# A Greasy Patch with a Charged Rim: Designing a Nanobody Against an Acetyltransferase

Some protein surfaces ask a binder for two things at once. The site here has a patch of leucine, alanine and proline, which favors burying hydrophobic side chains, but glutamates and an arginine sit around it, and charged groups pay a price when they are covered without a partner. A good binder has to fill the first and answer the second.

The target is ribosomal-protein-alanine N-acetyltransferase from the bacterium Insolitispirillum peregrinum, or possibly one domain of it. The binder is a nanobody, whose three variable loops (CDR1, CDR2 and CDR3) supply most of the contacts. The structures are modelled, and whether each change helps or hurts binding is likewise a computed estimate that no experiment has checked. Residues are numbered sequentially along each chain, not by an antibody scheme.

Target sequence: MAGNFVPMSPMTDADQTPDQTIATTAHAPLLAAIHGEAFADPWDSAAFVALLNDPTNSALLFAQDGEPVGFILCRLVLDEAEIITIATRPCCQRQGWGRRMITSMTASLRAGGAATLFLEVADDNSAAQALYEQGGFQTVGRRKGYYPPHHAGERARDALVMSLAL

Starting nanobody: EVQLVESGGGTVQPGGSLRLSCEVSGTIGSIRVMGWDRQAPGKQRELVATIWSSGGTYYADSVKGRFAISRDKDKNTVYLEMNNLKPEDTAVYYCDVYYLDRRSGRNGLSWGQGTQVTVSS

The predicted pose of the binder on its target:
């Protein structure tokens, strides 16, 4: 059982303002709204309720001065973790939030016993690939035709499988 | 400590229109995100529309082009204009708010009691 609790959650002192929060099913509409801003084919609230009801999944919501900026959602089974989705609001992109979210989540996953973190990224998404490489991820595989094409009539897109030793 | 009161629900025929309102009171900190969810009998909760503090908006595909969310910043009130209503829009509609309570430093989420929208011939 990978019932991971993120250690950053127990800030109760009124003198501190948390910049990250453990997301629960109560946050599902907010996660869907962030995902909807960030992705052309977004997931709805029901999808996030289902994901967050699975005890192997965990998510961190990040804010700047109380304003939501993004989230990362991961699964941990035994010692292997995977990024299920990561989203940064367009208004907040290219400000280092992706790297910060991955760094915080990897610290939590490591504390929970994860040895490896996996993700899948479209082979034509060079910005995401660069982000992951800067974070120490390495390509370890390829799934041909994993993603639908951007436009009708185009070829399906490959997924790169990347991993990070924790 | 945050109270949300929805109004404007009712019964309309297909193709009809309704305007929902949600007034937020008892706020202790900054309201960051306001929105509308809905839940039809026997179905999961569904995001309908969201408005950010910046004024940016998001809509579920099922309502895009038919619904418009707006807010009155001076009154801490959010509205949902619903046009060209269809039977599948029948649900209890909930107002929600995400806020920062600056006294505790904790983020909070609150929902109202809901308002029934029924679209029937």
């Amino acid at each position: 059982m990978a019932g991971n609790f993120v250690p950053m959650s127990p800030m109760t002192d009124a003198d501190q303002t948390p910049d990250q929060t453990i997301a629960t099913t109560a946050h599902a509409p907010l996660l869907a709204a962030i995902h909807g801003e960030a992705f052309a084919d977004p997931w709805d609230s029901a999808a996030f309720v289902a994901l967050l009801n699975d005890p192997t999944n965990s998510a961190l919501l990040f804010a700047q001065d109380g304003e939501p900026v993004g989230f990362i959602l991961c699964r941990l089974v035994l010692d292997e973790a995977e990024i299920i989705t990561i989203a940064t609001r367009p208004c907040c992109q290219r400000q280092g939030w992706g790297r910060r979210m991955i760094t915080s989540m990897t610290a939590s996953l490591r504390a929970g016993g994860a040895a490896t973190l996996f993700l899948e990224v479209a082979d034509d998404n060079s910005a995401a690939q660069a982000l992951y490489e800067q974070g120490g991820f390495q390509t370890v595989g390829r799934r041909k035709g994993y993603y639908p094409p951007h436009h009708a009539g185009e070829r399906a897109r490959d997924a790169l499988v990347m991993s990070l030793a924790l | 400590e945050v109270q949300l009161v929805e109004s404007g629900g009712g019964t309309v025929q297909p193709g009809g229109s309704l305007r929902l309102s949600c007034e937020v009171s008892g706020t202790i900190g900054s309201i960051r995100v306001m929105g509308w969810d809905r839940q039809a009998p026997g179905k999961q909760r569904e995001l309908v529309a969201t408005i950010w503090s910046s004024g940016g908006t998001y809509y579920a595909d099922s309502v895009k082009g038919r619904f418009a969310i707006s807010r009155d910043k001076d009154k801490n009130t959010v509205y949902l204009e619903m046009n060209n209503l269809k039977p599948e829009d029948t649900a209890v509609y909930y107002c929600d708010v995400y806020y920062l309570d600056r006294r505790s430093g904790r983020n909070g989420l609150s929902w109202g009691q809901g308002t029934q929208v029924t679209v029937s011939s």

## CDR1 and CDR2 beside Glu67 and Arg89

What does p.Arg32Asn do in CDR1, where a long, positive side chain becomes a short, neutral one? The edited nanobody is expected to be a stronger binder, and it becomes the parent sequence. Arg32 formed a salt bridge with the target's Glu67, hydrogen-bonded to the backbone of Asp65 and packed against Gly66 and Glu67. Asn32 keeps the packing and hydrogen-bonds to the backbone of Gly66 instead. Since a salt bridge is lost, the contacts alone do not explain the gain.

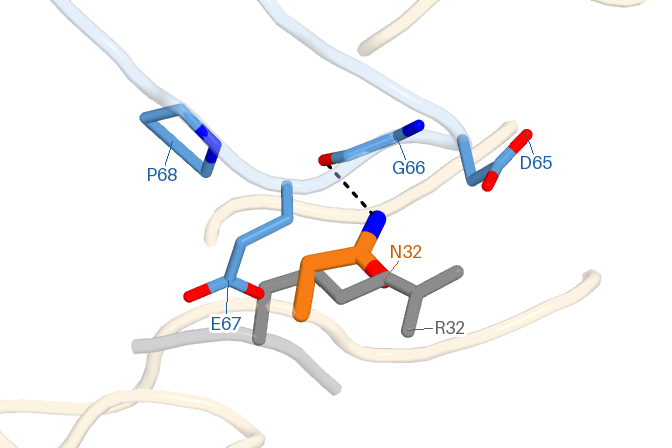
p.Arg32Asn in close-up, with the old side chain in gray, the new one in orange and target residues Asp65, Gly66, Glu67 and Pro68 in blue. Throughout, dashed lines are the polar contacts of just the one model drawn; the text goes by what most predictions agree on, which may be fewer bonds.

What if three CDR2 positions change together, through p.Trp52Phe, p.Ser54Asp and p.Tyr58His? Computed binding goes up again, and all three edits are carried forward. Trp52 packed on the target's Leu30, Ala33, Glu37 and Arg89 and hydrogen-bonded to Glu37. Phe52 gives up that bond and Leu30, but reaches Ile34 and Pro68. Asp54, where Ser54 had no steady contact, forms a salt bridge with Arg89, though it also sits near the like-charged Glu67. His58 keeps Tyr58's contacts with Ala33 and Gly36. The new charge pairing may help, but this trial cannot divide the credit.

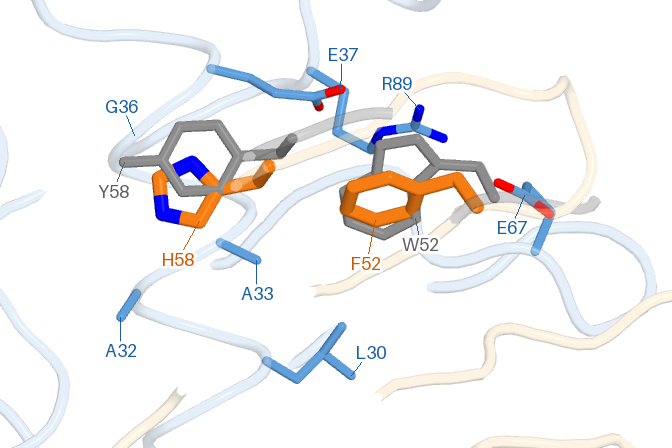
p.Trp52Phe and p.Tyr58His in close-up, with target residues Leu30, Ala32, Ala33, Gly36, Glu37, Glu67 and Arg89.

## CDR3 against the helix and strand

Can a polar side chain serve at the Ala26 end of the site, as in p.Leu109Asn? This edit is predicted to destabilize the complex severely, so the parent sequence stands. Leu109 packs on the target's Ala26 and His27. Asn109 replaces that packing with a hydrogen bond to the backbone of Ala26. The likely reason is that one polar contact does not repay the lost hydrophobic ones.

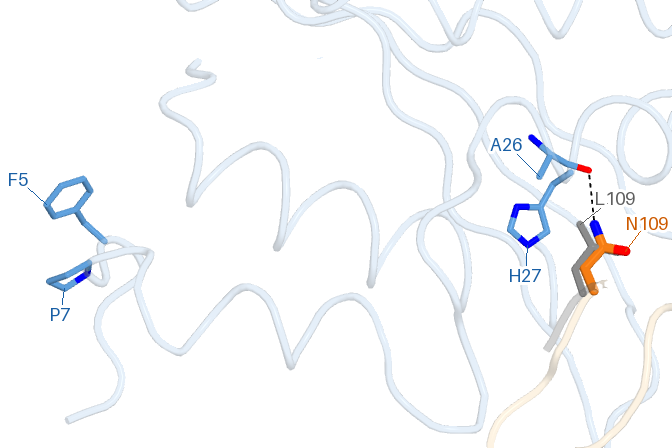
p.Leu109Asn in close-up, with target residues Phe5, Pro7, Ala26 and His27.

How does the nanobody respond to one edit in each loop: p.Ile31Leu, p.Ser53Arg and p.Leu100Ile? It is expected to be a much weaker binder, and none of the three is kept. Leu31 loses Ile31's contact with the target's Glu67. Arg53 gains packing and a salt bridge with Glu67, which Ser53 only grazes, and Ile100 settles against Gly66, where Leu100 had made slight contact. These local gains do not explain the large loss, and the trial does not show which edit causes it.

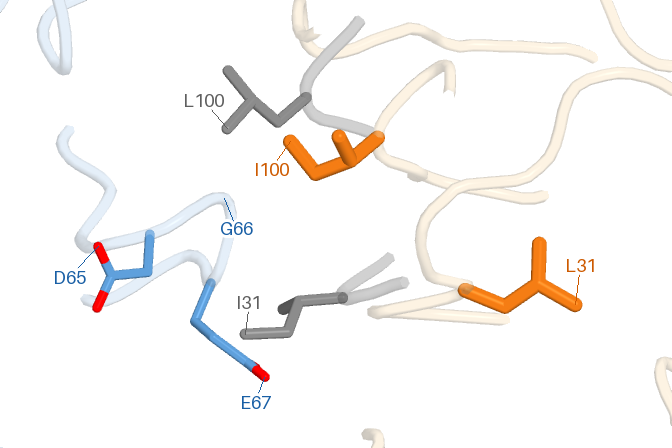
p.Leu100Ile and p.Ile31Leu in close-up, with target residues Asp65, Gly66 and Glu67.

Does the hydroxyl group of Tyr98 matter, given that p.Tyr98Phe removes it and leaves the ring? Computed binding hardly moves, and the parent sequence keeps its tyrosine. Tyr98 lies in CDR3 against the target's Leu30, Leu61 and Pro68. Phe98 holds all three and adds Ala63. The ring appears to do most of the work here, with the hydroxyl adding little.

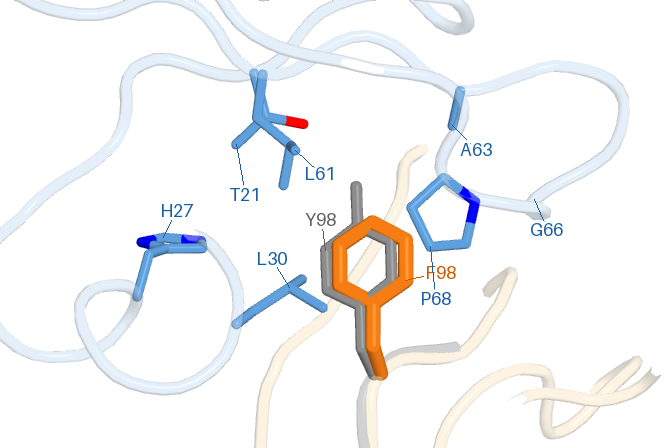
p.Tyr98Phe in close-up, with target residues Thr21, Leu30, Leu61, Ala63, Pro68 and others nearby.

## The center of CDR2

What follows when p.Phe52Ala trims the CDR2 ring, alongside p.Gly105Ala and p.Ser110Val in CDR3? Binding is predicted to fall sharply, and the edits are dropped. In the parent sequence, Phe52 touches the target's Ala33, Ile34, Glu37, Pro68 and Arg89, while Gly105 only brushes Pro18 and Ser110 has no steady contact. The model gives no reliable placement for the variant, so its new contacts cannot be read. Alanine is probably too small to replace the ring, but the other two edits could also contribute.

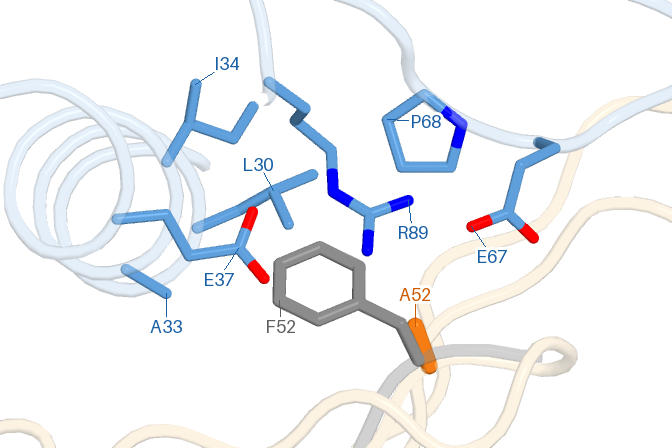
p.Phe52Ala, laid onto the earlier design's pose, with target residues Leu30, Ala33, Ile34, Glu37, Glu67, Pro68 and Arg89.

Would a flexible hydrophobic side chain do instead, as in p.Phe52Met alone? This variant too is expected to be a far weaker binder, and phenylalanine stays. Again the modelled complex is too uncertain to show what Met52 touches. With no other edit present, the loss belongs to this position. It suggests that being hydrophobic is not enough, and that the flat aromatic ring matters.

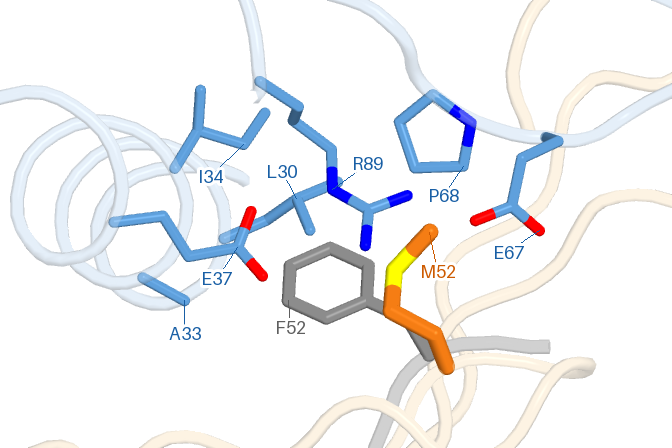
p.Phe52Met, laid onto the earlier design's pose, with target residues Leu30, Ala33, Ile34, Glu37, Glu67, Pro68 and Arg89.

And if charge enters both loops, with p.Phe52Asp in CDR2 and p.Tyr98Lys in CDR3? The pair is predicted to destabilize the complex strongly, leaving the parent sequence in place. Both edits replace an aromatic ring that rests on the target's hydrophobic patch, Phe52 by Ala33 and Ile34, Tyr98 by Leu30 and Leu61. No dependable pose emerges. Burying a charge against such residues is generally costly, though the two effects cannot be separated.

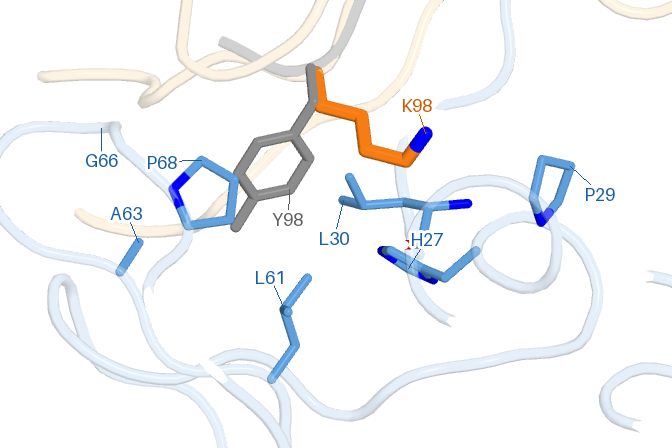
p.Tyr98Lys, laid onto the earlier design's pose, with target residues His27, Pro29, Leu30, Leu61, Ala63, Gly66 and Pro68.

## From Ala26 across to Pro68

Does extra length make a polar residue acceptable in CDR3, as p.Leu109Gln tests? Computed binding goes down by a wide margin, and leucine remains. Gln109 still packs on the target's Ala26 but loses His27, and the whole pose shifts. Elsewhere Ile31 loses Glu67 and Leu47 loses Pro29. As with asparagine here, the polar group is a plausible cause.

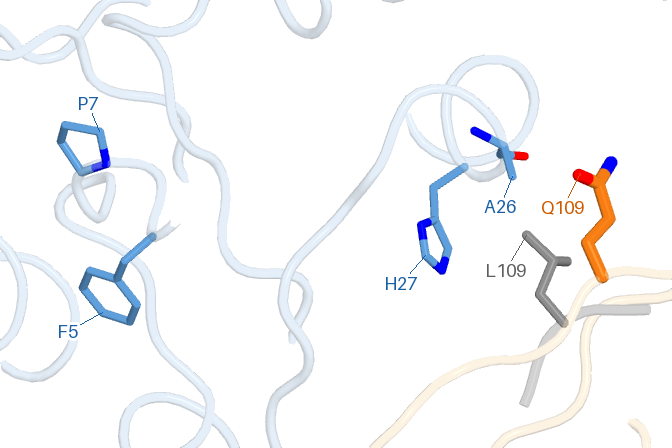
p.Leu109Gln in close-up, with target residues Phe5, Pro7, Ala26 and His27.

What becomes of the interface under p.Ser53Phe, p.Asp54Ser and p.Tyr98Asn together? The triple edit is expected to bind far less well and goes no further. It removes Asp54's salt bridge with the target's Arg89 and Tyr98's ring from Leu30, Leu61 and Pro68, while adding bulk at Ser53, which merely grazes Glu67. The prediction offers no trustworthy pose, and any of the three could be responsible.

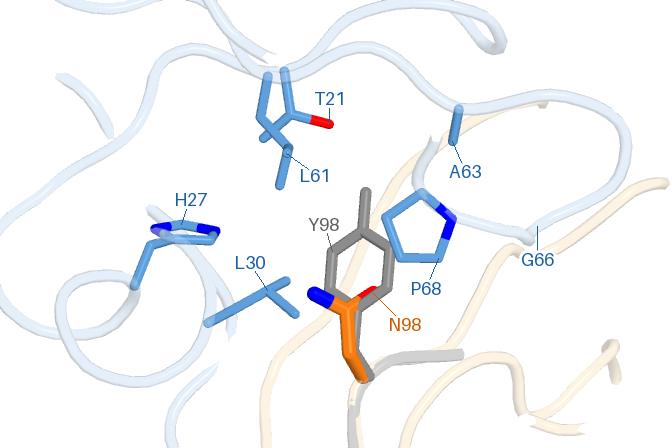
p.Tyr98Asn, laid onto the earlier design's pose, with target residues Thr21, His27, Leu30, Leu61, Ala63, Gly66 and Pro68.

Can an acid stand in the tyrosine's place, with p.Tyr98Asp joined by p.Ser110Ile? The complex is predicted to be much less stable, and the parent sequence is unchanged. Tyr98's hydrophobic neighbors on the target offer a negative charge no obvious partner, which may be the trouble. Ser110 had no steady contact to lose, but its edit cannot be cleared, because the variant's placement is unreliable.

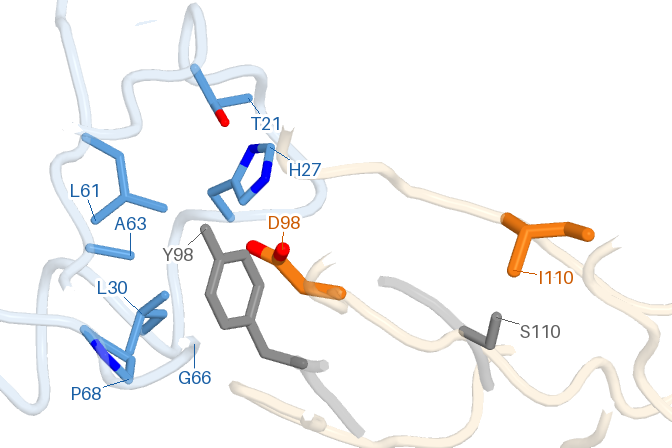
p.Tyr98Asp and p.Ser110Ile in close-up, with target residues Thr21, His27, Leu30, Leu61, Ala63, Gly66 and Pro68.

## The Arg89 pairing and the CDR1 rim

How much rests on the CDR2 aspartate, when p.Asp54Ser is the only edit? A great deal, by this estimate: the variant is expected to be a far weaker binder, so Asp54 stays. Ser54 makes only slight contact with the target's Glu67 and Arg89. The edit removes a like charge from beside Glu67 but also breaks the salt bridge with Arg89, and the attraction seems to outweigh the repulsion. Phe52 also loses Ile34 and Pro68.

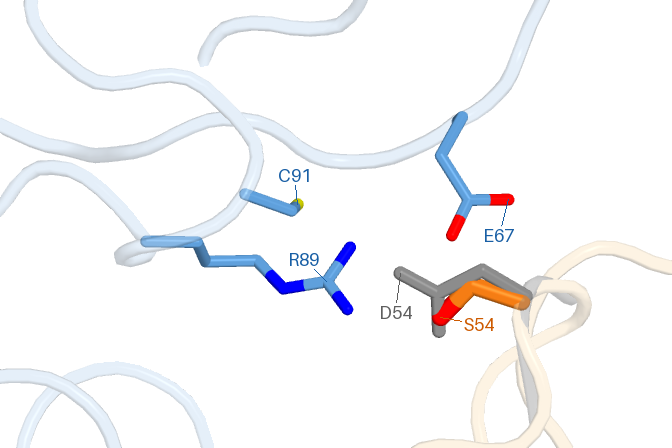
p.Asp54Ser in close-up, with target residues Glu67, Arg89 and Cys91.

Is there room for p.Ile31Phe in CDR1, together with p.Gly108Pro in CDR3? Binding is predicted to drop steeply, and neither edit is adopted. Ile31 packs on the target's Glu67, while Gly108 has no steady contact. Proline restricts the backbone, so it could disturb CDR3 without touching the target, but the larger side chain at 31 is equally suspect. No clear pose is available to decide.

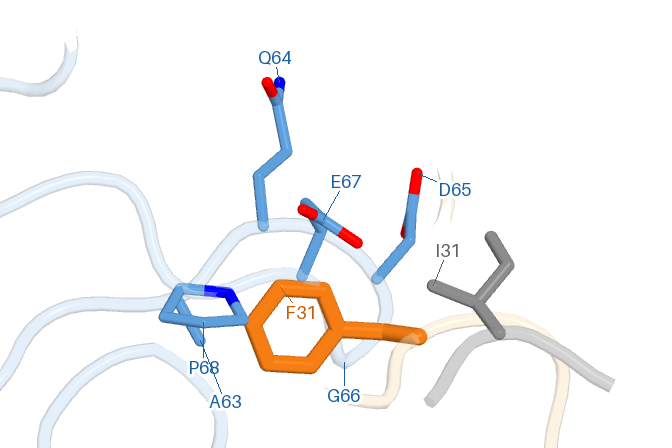
p.Ile31Phe, laid onto the earlier design's pose, with target residues Ala63, Gln64, Asp65, Gly66, Glu67 and Pro68.

What about two conservative-looking swaps, p.Ile31Val and p.Phe52Ile? They are predicted to weaken the complex greatly, and the parent sequence holds. Valine is only slightly smaller than isoleucine, whereas Ile52 replaces a ring with a branched chain. The model cannot place this variant with confidence. The result fits a need for an aromatic residue at 52, though Val31 may share the blame.

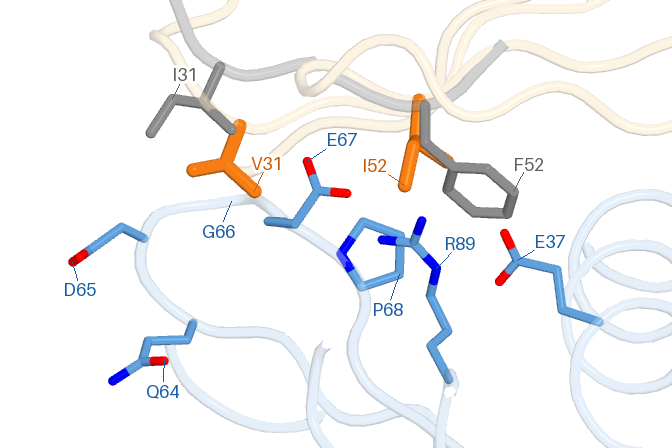
p.Phe52Ile and p.Ile31Val, laid onto the earlier design's pose, with target residues Glu37, Gln64, Asp65, Gly66, Glu67, Pro68 and Arg89.

Can the negative charge sit on a longer arm, through p.Asp54Glu, while p.Tyr98Gln removes the CDR3 ring? Computed binding goes down heavily, and both edits are set aside. Glu54 keeps the charge that pairs with the target's Arg89, but Gln98 puts a polar chain where a ring met Leu30, Leu61 and Pro68. The loss of that ring is a likely contributor. Without a dependable pose, the effect of the longer acid stays unknown.

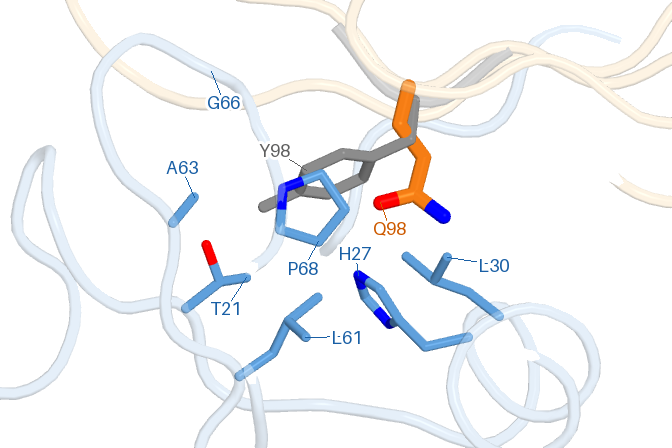
p.Tyr98Gln, laid onto the earlier design's pose, with target residues Thr21, His27, Leu30, Leu61, Ala63, Gly66 and Pro68.

## The tip of CDR3

What happens if p.Asn107Ile makes the CDR3 tip hydrophobic while p.Gly56Lys adds a positive charge to CDR2? The double edit is predicted to stabilize the complex, and it becomes the new parent sequence. Asn107 had hydrogen-bonded to the backbone of the target's Pro18. Ile107 instead packs on Leu61, Ala63, Gly66 and Pro68, while Lys56 only skims Glu37 and Arg89. The pose shifts, and Asn32 now hydrogen-bonds to the backbones of Asp65 and Gly66. The new hydrophobic packing is the likelier source of the gain, but Lys56 is not ruled out.

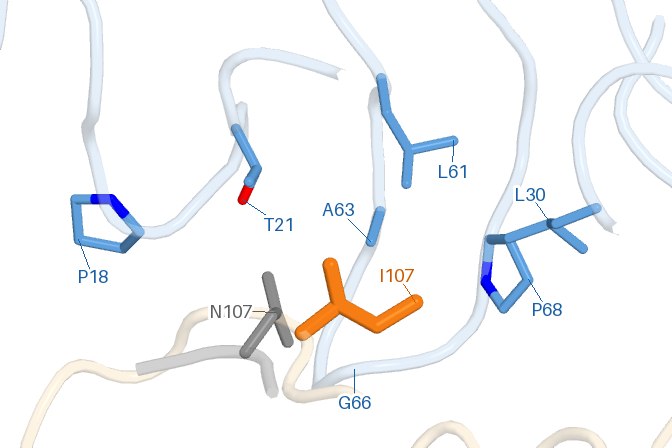
p.Asn107Ile in close-up, with target residues Pro18, Thr21, Leu30, Leu61, Ala63, Gly66 and Pro68.

Does the neighboring stretch tolerate two acids, p.Gly105Asp and p.Arg106Asp? The variant is expected to be a much weaker binder, and the parent sequence is retained. Arg106 packs on the target's Gln16, Thr17 and Pro18, but neither new aspartate makes a steady contact. Ile107 also loses Gly66, despite a new hydrogen bond from its backbone to Thr21. Losing the long arginine side chain probably hurts, though Asp105 may contribute.

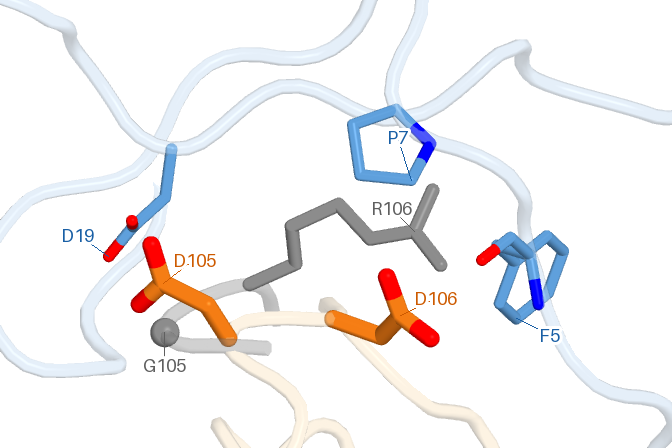
p.Arg106Asp and p.Gly105Asp, with the old binder laid onto the new pose and target residues Phe5, Pro7 and Asp19.

The best design overall is therefore the parent sequence carrying Asn32, Phe52, Asp54, Lys56, His58 and Ile107. It is predicted to bind far more strongly than the starting nanobody, through a confidently modelled interface.

Final nanobody: EVQLVESGGGTVQPGGSLRLSCEVSGTIGSINVMGWDRQAPGKQRELVATIFSDGKTHYADSVKGRFAISRDKDKNTVYLEMNNLKPEDTAVYYCDVYYLDRRSGRIGLSWGQGTQVTVSS

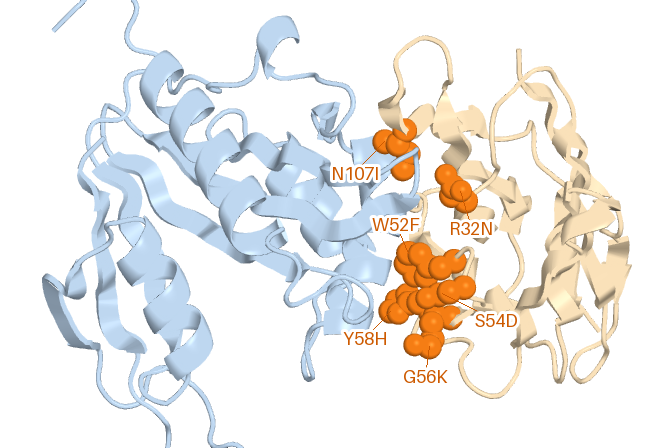
The whole final complex, with the target in pale blue, the binder in pale orange and the side chains that differ from the start as orange spheres.

## What this target wants from a binder

The predictions favor aromatic rings at two places on the hydrophobic patch. Position 52 wants phenylalanine: methionine fails alone, and alanine, aspartate and isoleucine fail in company. Position 98 accepts tyrosine or phenylalanine about equally, while every polar or charged replacement appears in a losing combination. Position 109 calls for leucine, since asparagine and glutamine each cost a great deal alone. Isoleucine at 107 looks favorable beside Leu61 and Pro68, although it arrived with Lys56.

Around the rim, aspartate at 54 suits the target's Arg89, and serine there is a clear step down. Glutamate remains untested on its own. Asparagine at 32 is favored over arginine, which warns against assuming that a salt bridge with Glu67 must help. Arg106 and Ile31 are best left alone for now, though their replacements were never tried singly.

The main things to avoid, then, are polar or charged groups against the hydrophobic patch, non-aromatic side chains at 52, and the loss of the negative charge facing Arg89.